Redesigning a minibinder for a Providencia tetratricopeptide repeat protein

The target is a tetratricopeptide repeat protein from Providencia, or possibly one domain of it.

Target sequence: MAQFYLAEMYFEGKGVSKNYSRAIEWYIKSANQGYADAQLELGYLYYYGDVIKQDKDKASELFKKACLNGIEDYDELCAEWR

Starting binder: SVTFRQAQANSPLVDEEEIGRLVRRWVESGRAPSPEEVARLTDDEVFMSLLRVYRALRRAQRRGDAAAADTLRRARAVLRAR

Computed backbone of the complex, before any changes:
């Protein structure tokens, strides 16, 4: 949980200078702990490839994990990965 | 093999910048898309729009932005109805 908020701080530049590399490091740590919001955010980054090299297979895997960990209101997305 | 830029030019999913701009405009204006606007989207564009709306909605909820959240819920409803 704290790792996710650190990632968000670096990603958005809230109270610190924006730093995508550090944001991604913290998203990865949080996602590995099973935090669904981190899995979703990291999946989004891999899907579009804006600040990390695009890897749609990894994005798919992360979206699936987020769905298994109880992300609400993603029924359409989760139906694709169940 | 098709390059990343060529794939973006030939794929409905590759118009990701336009979808991102539309979602930002909805939040900034406080106006969800009309059913007519959504009817023009391909199935893949609807999926990409839902993905951006879900991400933006969770971000708005985390920061307590009720107005943005309300607009994004309305956009989600129109996109889901298609």

All structures and changes in binding described here are computed predictions, unconfirmed by measurement.

Does Y54D improve on the starting binder? Tyr54, in the binder's fourth helix, rests against the target's Tyr74. Yes, the variant is predicted to bind far better, and it becomes the working design. Asp54 still meets Tyr74 and adds a hydrogen bond to the target's Tyr44, while the binder's first helix gains contacts with the target's Leu77 and Glu80. The shorter, polar side chain probably lets the binder settle more snugly.

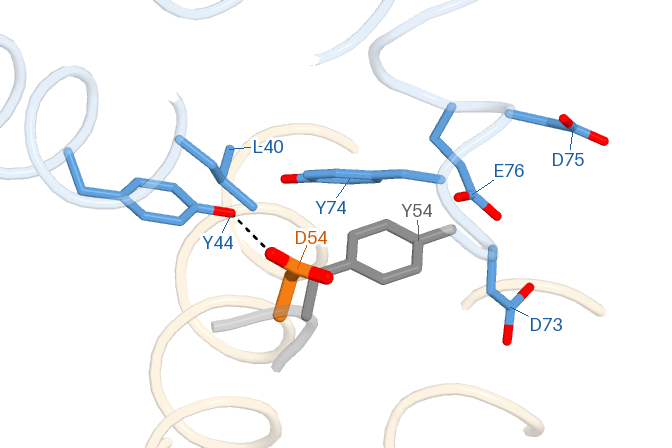
Y54D near the target's Tyr44 and Tyr74, with the old side chain gray, the new one orange and target residues blue. Only one of the repeated predictions is pictured each time, with dashes for its possible hydrogen bonds; only those that persist from model to model count as bonds in the text.

Good or bad for binding: R5P, Q8S, L51F and R63L together? In the first helix, Arg5 pairs with the target's Glu80 and Gln8 hydrogen-bonds to its Tyr47. In the fourth, Leu51 meets the target's Tyr44 and Tyr47, and Arg63 grazes its Lys14. Very bad, by prediction, and the variant cannot be placed reliably on the target. Proline may disturb the helix, or phenylalanine may crowd the tyrosines, but the effects cannot be separated.

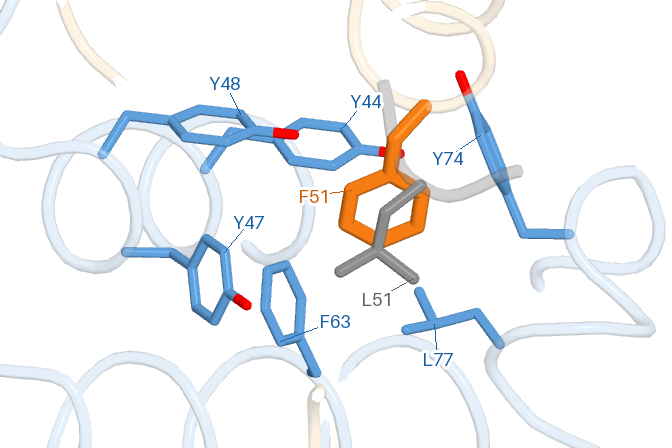
L51F among the target's Tyr44, Tyr47 and Tyr48.

Consider R58K. The binder's Arg58, in the fourth helix, touches the target's Leu40 and Ile71 and hydrogen-bonds to the backbone of its Glu72. Does the replacement raise, lower or preserve binding? It lowers predicted binding sharply. Lysine keeps those contacts and adds the target's Tyr74, so local contacts do not explain the loss. The first helix shifts its contacts, and arginine's broad, flat tip may matter beyond its charge.

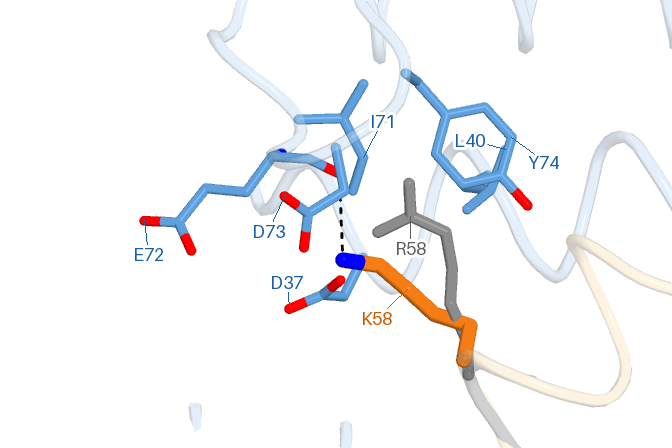
R58K beside the target's Leu40, Ile71, Glu72 and Tyr74.

Is the R55M variant a better binder than the working design? Arg55, in the fourth helix, forms salt bridges with the target's Glu41 and Asp50 and leans on its Tyr44. No, it is predicted to be far poorer, with no dependable bound position. Methionine probably offers too little here, having neither a charge for the acids nor a ring for the tyrosine.

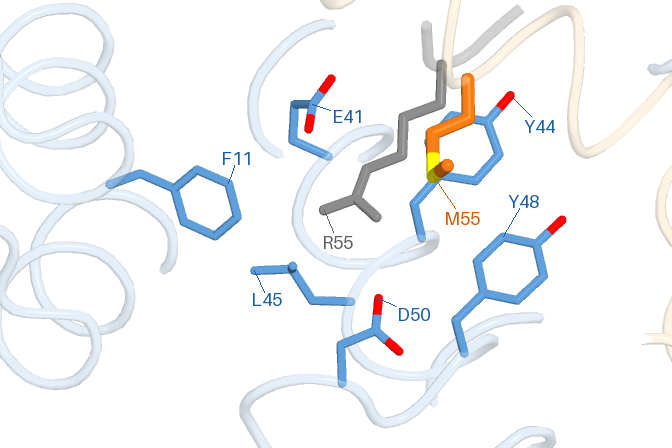
R55M near the target's Glu41, Tyr44 and Asp50.

Are S11E, M48E and R55Y together good or bad for binding? Ser11, in the first helix, brushes the target's Lys56, Met48 in the fourth lies against its Tyr47, and Arg55 holds the salt bridges just described. The prediction is bad. The binder's Glu11 finds no lasting partner, Glu48 hydrogen-bonds to the target's Tyr47 and Tyr48, and Tyr55 trades the salt bridges for contact with the target's Tyr44 and Tyr48. The binder's Phe4 leaves the target's Ser60 and Phe63, which may contribute to the loss.

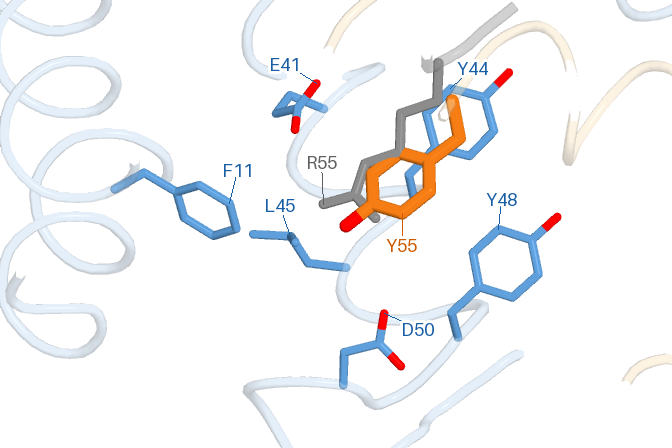
R55Y near the target's Glu41, Tyr44, Tyr48 and Asp50.

Take R76I, which replaces a fifth-helix arginine paired with the target's Asp73. Does binding rise, fall or hold? It is predicted to fall steeply, and the binder's placement becomes uncertain. Isoleucine cannot form the salt bridge and probably suits this acidic patch poorly.

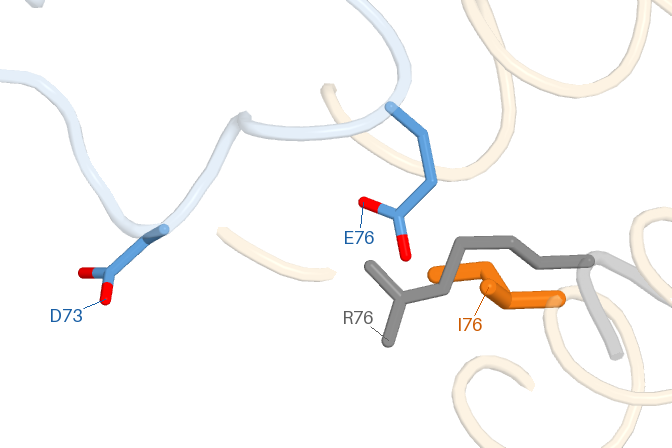
R76I near the target's Asp73 and Glu76.

Do R5A, R55Y and A77D make a better binder? Arg5 holds the target's Glu80 through both side chain and backbone, Arg55 pairs with its Glu41 and Asp50, and Ala77 in the fifth helix has no regular partner. Yes, predicted binding improves, and all three replacements enter the working design. Ala5 keeps the backbone hydrogen bond, and Asp77 stays off the target. Tyr55 nestles against the target's Tyr44, Leu45 and Tyr48 and hydrogen-bonds to its Asp50, while the binder's Arg58 gains a salt bridge to the target's Asp37. A ring plausibly suits this tyrosine-rich surface, but R55Y also appeared in a weaker variant, so its companions evidently matter.

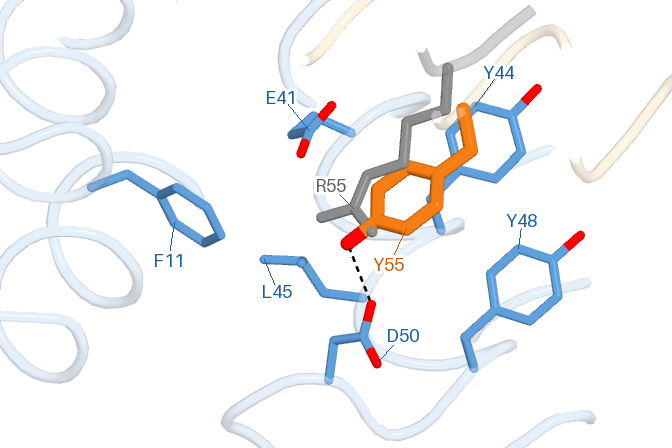
R55Y beside the target's Tyr44, Leu45, Tyr48 and Asp50.

Good or bad for binding: T3G, R52A and R59Q? Thr3, in the binder's opening loop, touches the target's Glu80. In the fourth helix, Arg52 meets the target's Tyr48, and Arg59 pairs with its Glu8, Glu12 and Glu41. Very bad, according to the prediction, with no trustworthy bound arrangement. Removing a positive charge from that glutamate cluster is a likely cause, though it is not isolated here.

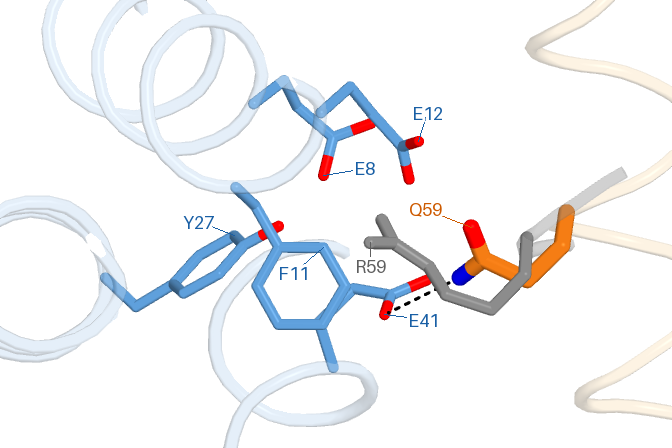
R59Q near the target's Glu8, Glu12 and Glu41.

Consider M48E alone, where the binder's methionine rests on the target's Tyr47. Does it raise, lower or preserve binding? It preserves predicted binding, and the working design is unchanged. Glutamate keeps the contact and adds a hydrogen bond to Tyr47, but the binder's Glu16 loses its hold on that tyrosine. The gain and loss may cancel.

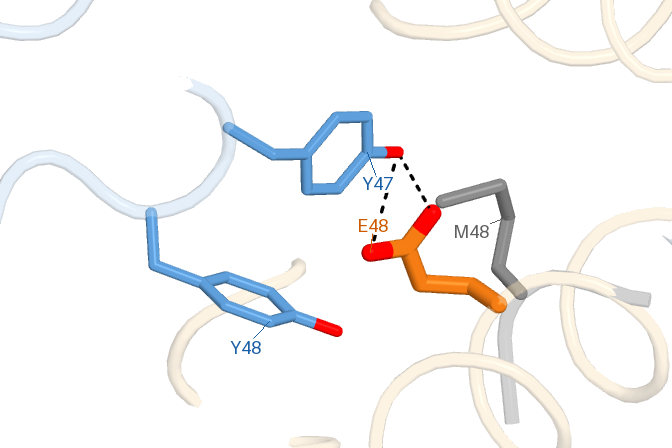
M48E beside the target's Tyr47 and Tyr48.

Is a variant with E16L, L22R, D44Y and M48E a better binder? Glu16, in the second helix, hydrogen-bonds to the target's Tyr47 and pairs with its Lys56, and Met48 also touches Tyr47. The binder's Leu22 (second helix) and Asp44 (fourth) have no stable partners. Yes, it is predicted to be better, and all four replacements are carried forward. Leu16 lies against Tyr47, Glu48 supplies the hydrogen bond, and the binder's Arg22 and Tyr44 stay clear of the target. A hydrophobic and a polar partner may share Tyr47 well, although no single replacement can take the credit.

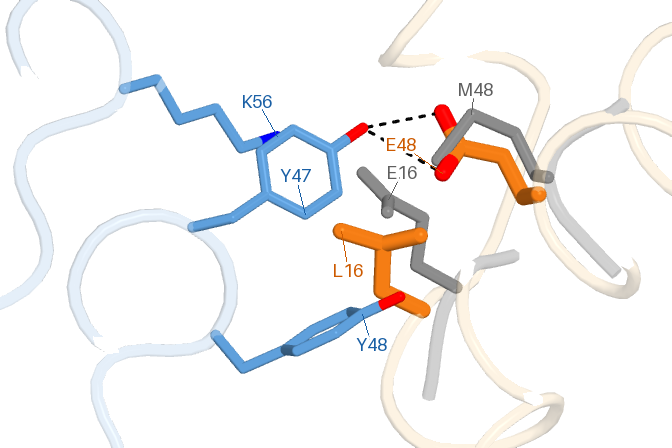
E16L and M48E near the target's Tyr47, Tyr48 and Lys56.

Would A5R, R52L and Y55R be good or bad for binding? Ala5's backbone bonds to the target's Glu80, Arg52 meets its Tyr48, and Tyr55 lies against its Tyr44 and Tyr48. The predicted effect is very bad. Arg5 and Leu52 retain the old contacts, while Arg55 pairs with the target's Asp50 but gives up Tyr48. The binder's Leu16 and Leu51 also lose contacts with target tyrosines, so poorer coverage of these rings may be responsible.

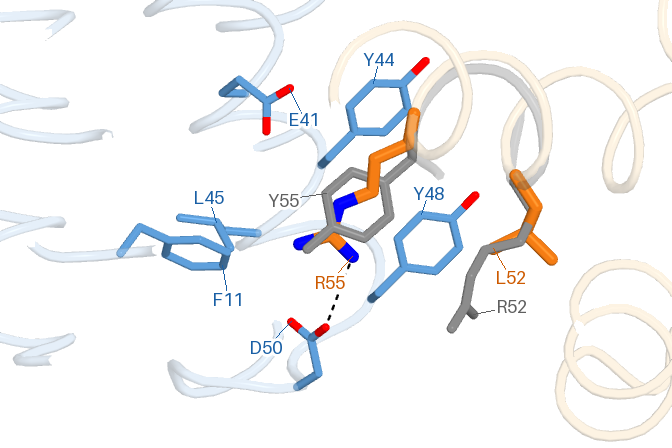
Y55R and R52L near the target's Tyr44, Tyr48 and Asp50.

Take L16M, at the binder leucine that touches the target's Tyr47. Does binding rise, fall or hold? It holds in the prediction, and leucine stays. Methionine reaches the target's Tyr48 as well as Tyr47, but either hydrophobic side chain seems adequate.

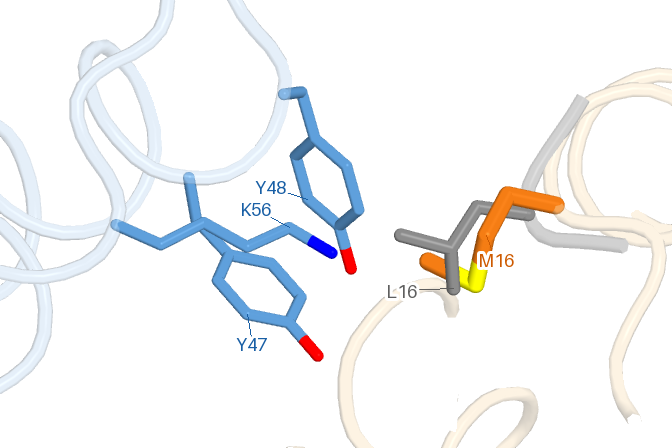
L16M near the target's Tyr47, Tyr48 and Lys56.

Does R80N beat the working design? Arg80, in the fifth helix, forms salt bridges with the target's Asp73 and Glu76 and a hydrogen bond to the Asp73 backbone. No, it is expected to bind far more weakly. Asparagine makes no lasting contact, probably because it lacks both the reach and the charge.

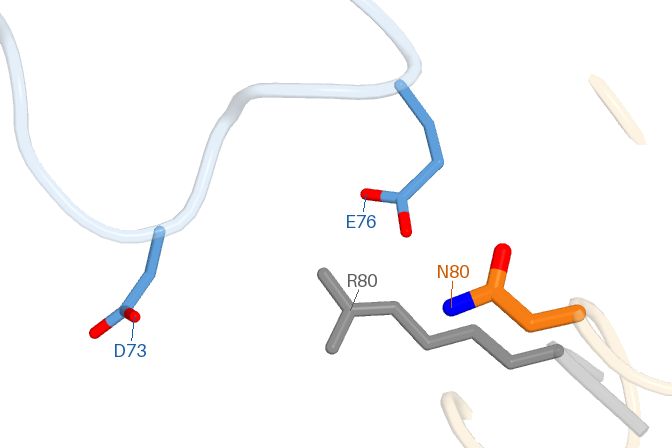
R80N near the target's Asp73 and Glu76.

Good or bad for binding: Q8Y, F47R and R58M? Gln8 hydrogen-bonds to the target's Tyr47, Phe47 in the fourth helix skims its Glu76, and Arg58 pairs with its Asp37 and touches its Leu40. Very bad, as modelled. The binder's Tyr8 loses contact, its Arg47 only grazes the target's Glu80, and its Met58 lies against the target's Leu40, Glu41 and Tyr44 without a salt bridge. Lost polar bonds and a loosened grip by the binder's Phe4 could all contribute.

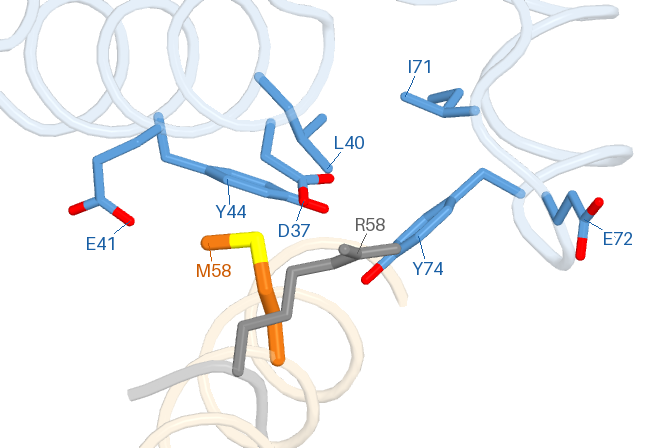
R58M near the target's Asp37, Leu40, Glu41 and Tyr44.

Consider R52I, R59H and R62T, all in the fourth helix. Arg52 meets the target's Tyr48, Arg59 pairs with its glutamate cluster, and Arg62 pairs with Glu8 and Glu41 in that cluster. Is binding raised, lowered or preserved? Predicted binding is greatly lowered. The binder sits differently, with Ile52 against the target's Tyr47 and neither His59 nor Thr62 holding a partner. The lost salt bridges probably helped set its orientation.

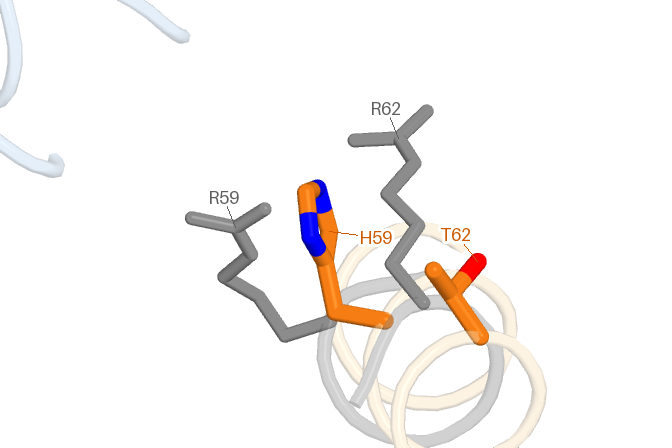
R62T and R59H, with the old binder laid onto the new pose and no target residue near enough to draw.

Is the R58Q variant a better binder? Arg58 pairs with the target's Asp37 and rests on its Leu40. No, it is predicted to be poorer. Glutamine holds neither partner. Since lysine also fell short, the site seems to favor arginine's particular combination of length, shape and charge.

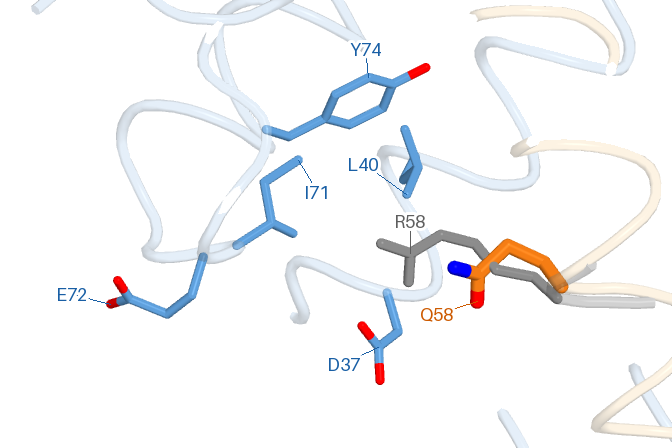
R58Q near the target's Asp37 and Leu40.

Is Y44F good or bad for binding? The binder's Tyr44 has no regular contact with the target. Neither, by prediction, so tyrosine stays. Phenylalanine also remains off the interface, which suggests that the hydroxyl matters little.

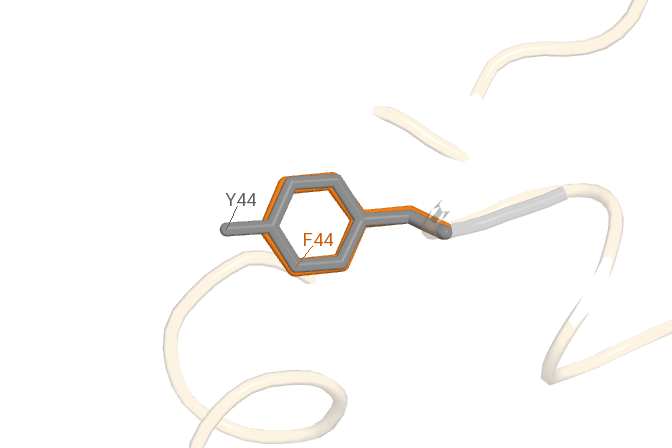
Y44F on the binder, with no target residue near enough to draw.

Take A5P, E48N and Y55E. Ala5's backbone bonds to the target's Glu80, Glu48 hydrogen-bonds to its Tyr47, and Tyr55 covers its Tyr44 and Tyr48. Does binding rise, fall or hold? It is computed to fall sharply. Asn48 and Glu55 keep the old contacts, but Pro5 loses its bond and the binder's Phe4 leaves the target's Phe63 and Leu77. Proline has no backbone NH to donate, and Glu55 brings negative charge near target acids, so either could be costly.

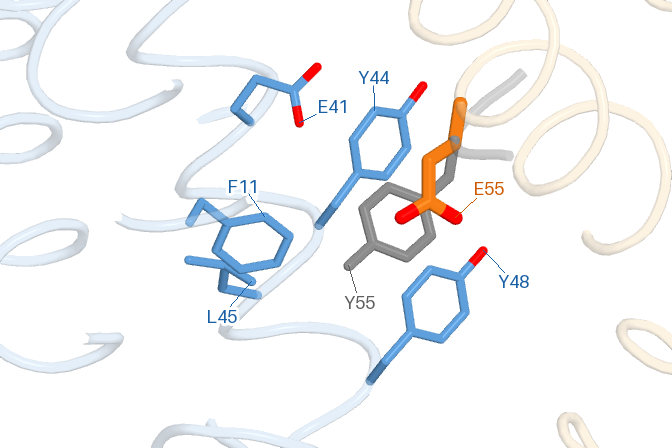
Y55E near the target's Glu41, Tyr44 and Tyr48.

Does L51V make a better binder? The binder's Leu51 sits against the target's Tyr47 and Tyr74. No, the two are predicted to be on par, and leucine stays. Valine only brushes the target's Tyr44, Tyr48 and Tyr74, suggesting that a tight fit here is dispensable.

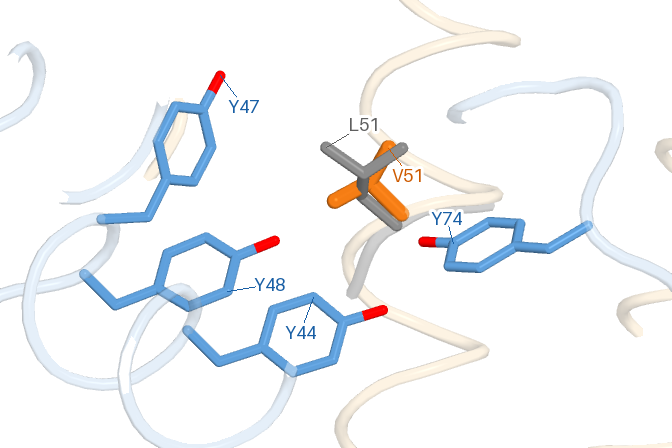
L51V among the target's Tyr44, Tyr47, Tyr48 and Tyr74.

The best design overall carries R5A, E16L, L22R, D44Y, M48E, Y54D, R55Y and A77D. It is predicted to bind far better than the starting binder, with a confidently modelled interface.

Final binder: SVTFAQAQANSPLVDLEEIGRRVRRWVESGRAPSPEEVARLTDYEVFESLLRVDYALRRAQRRGDAAAADTLRRARDVLRAR

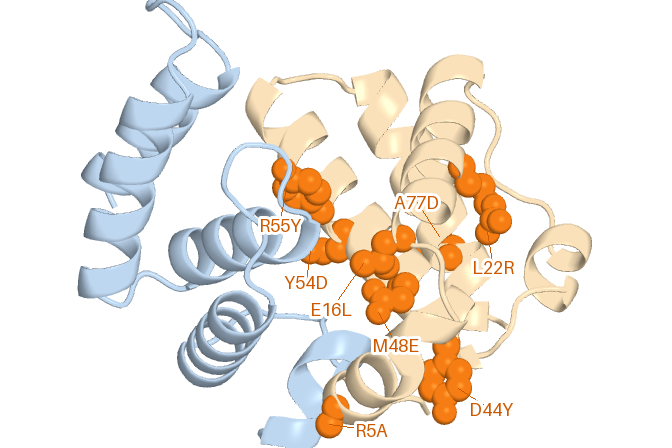
The final complex, with the target pale blue, the binder pale orange and side chains that differ from the start shown as orange spheres.

The predictions favor a binder that meets this target's acidic patches with arginines. Binder positions 59 and 62 serve the target's cluster of Glu8, Glu12 and Glu41, position 58 serves Asp37, and position 80 serves Asp73 and Glu76. Arg76 also appears worth keeping, although it has no steady contact in the final model.

On the target's tyrosine surface, the predictions favor aspartate at binder position 54, the clearest single gain, to hydrogen-bond with Tyr44. With less direct evidence, they favor tyrosine at 55 against Tyr44 and Tyr48, and leucine or methionine at 16 against Tyr47, alongside hydrogen-bonding partners at 8 and 48. Leucine or valine serves at 51. The binder's Phe4, never replaced, fills a largely hydrophobic patch that includes the target's Phe63, Leu77 and Trp81, while position 5 bonds to Glu80 through its backbone.

The predictions argue against shortening or neutralizing the arginines at 58, 59, 62, 76 and 80, against even lysine at 58, and against methionine at 55. Proline at 5 also looks best avoided, though it was only tried alongside other replacements.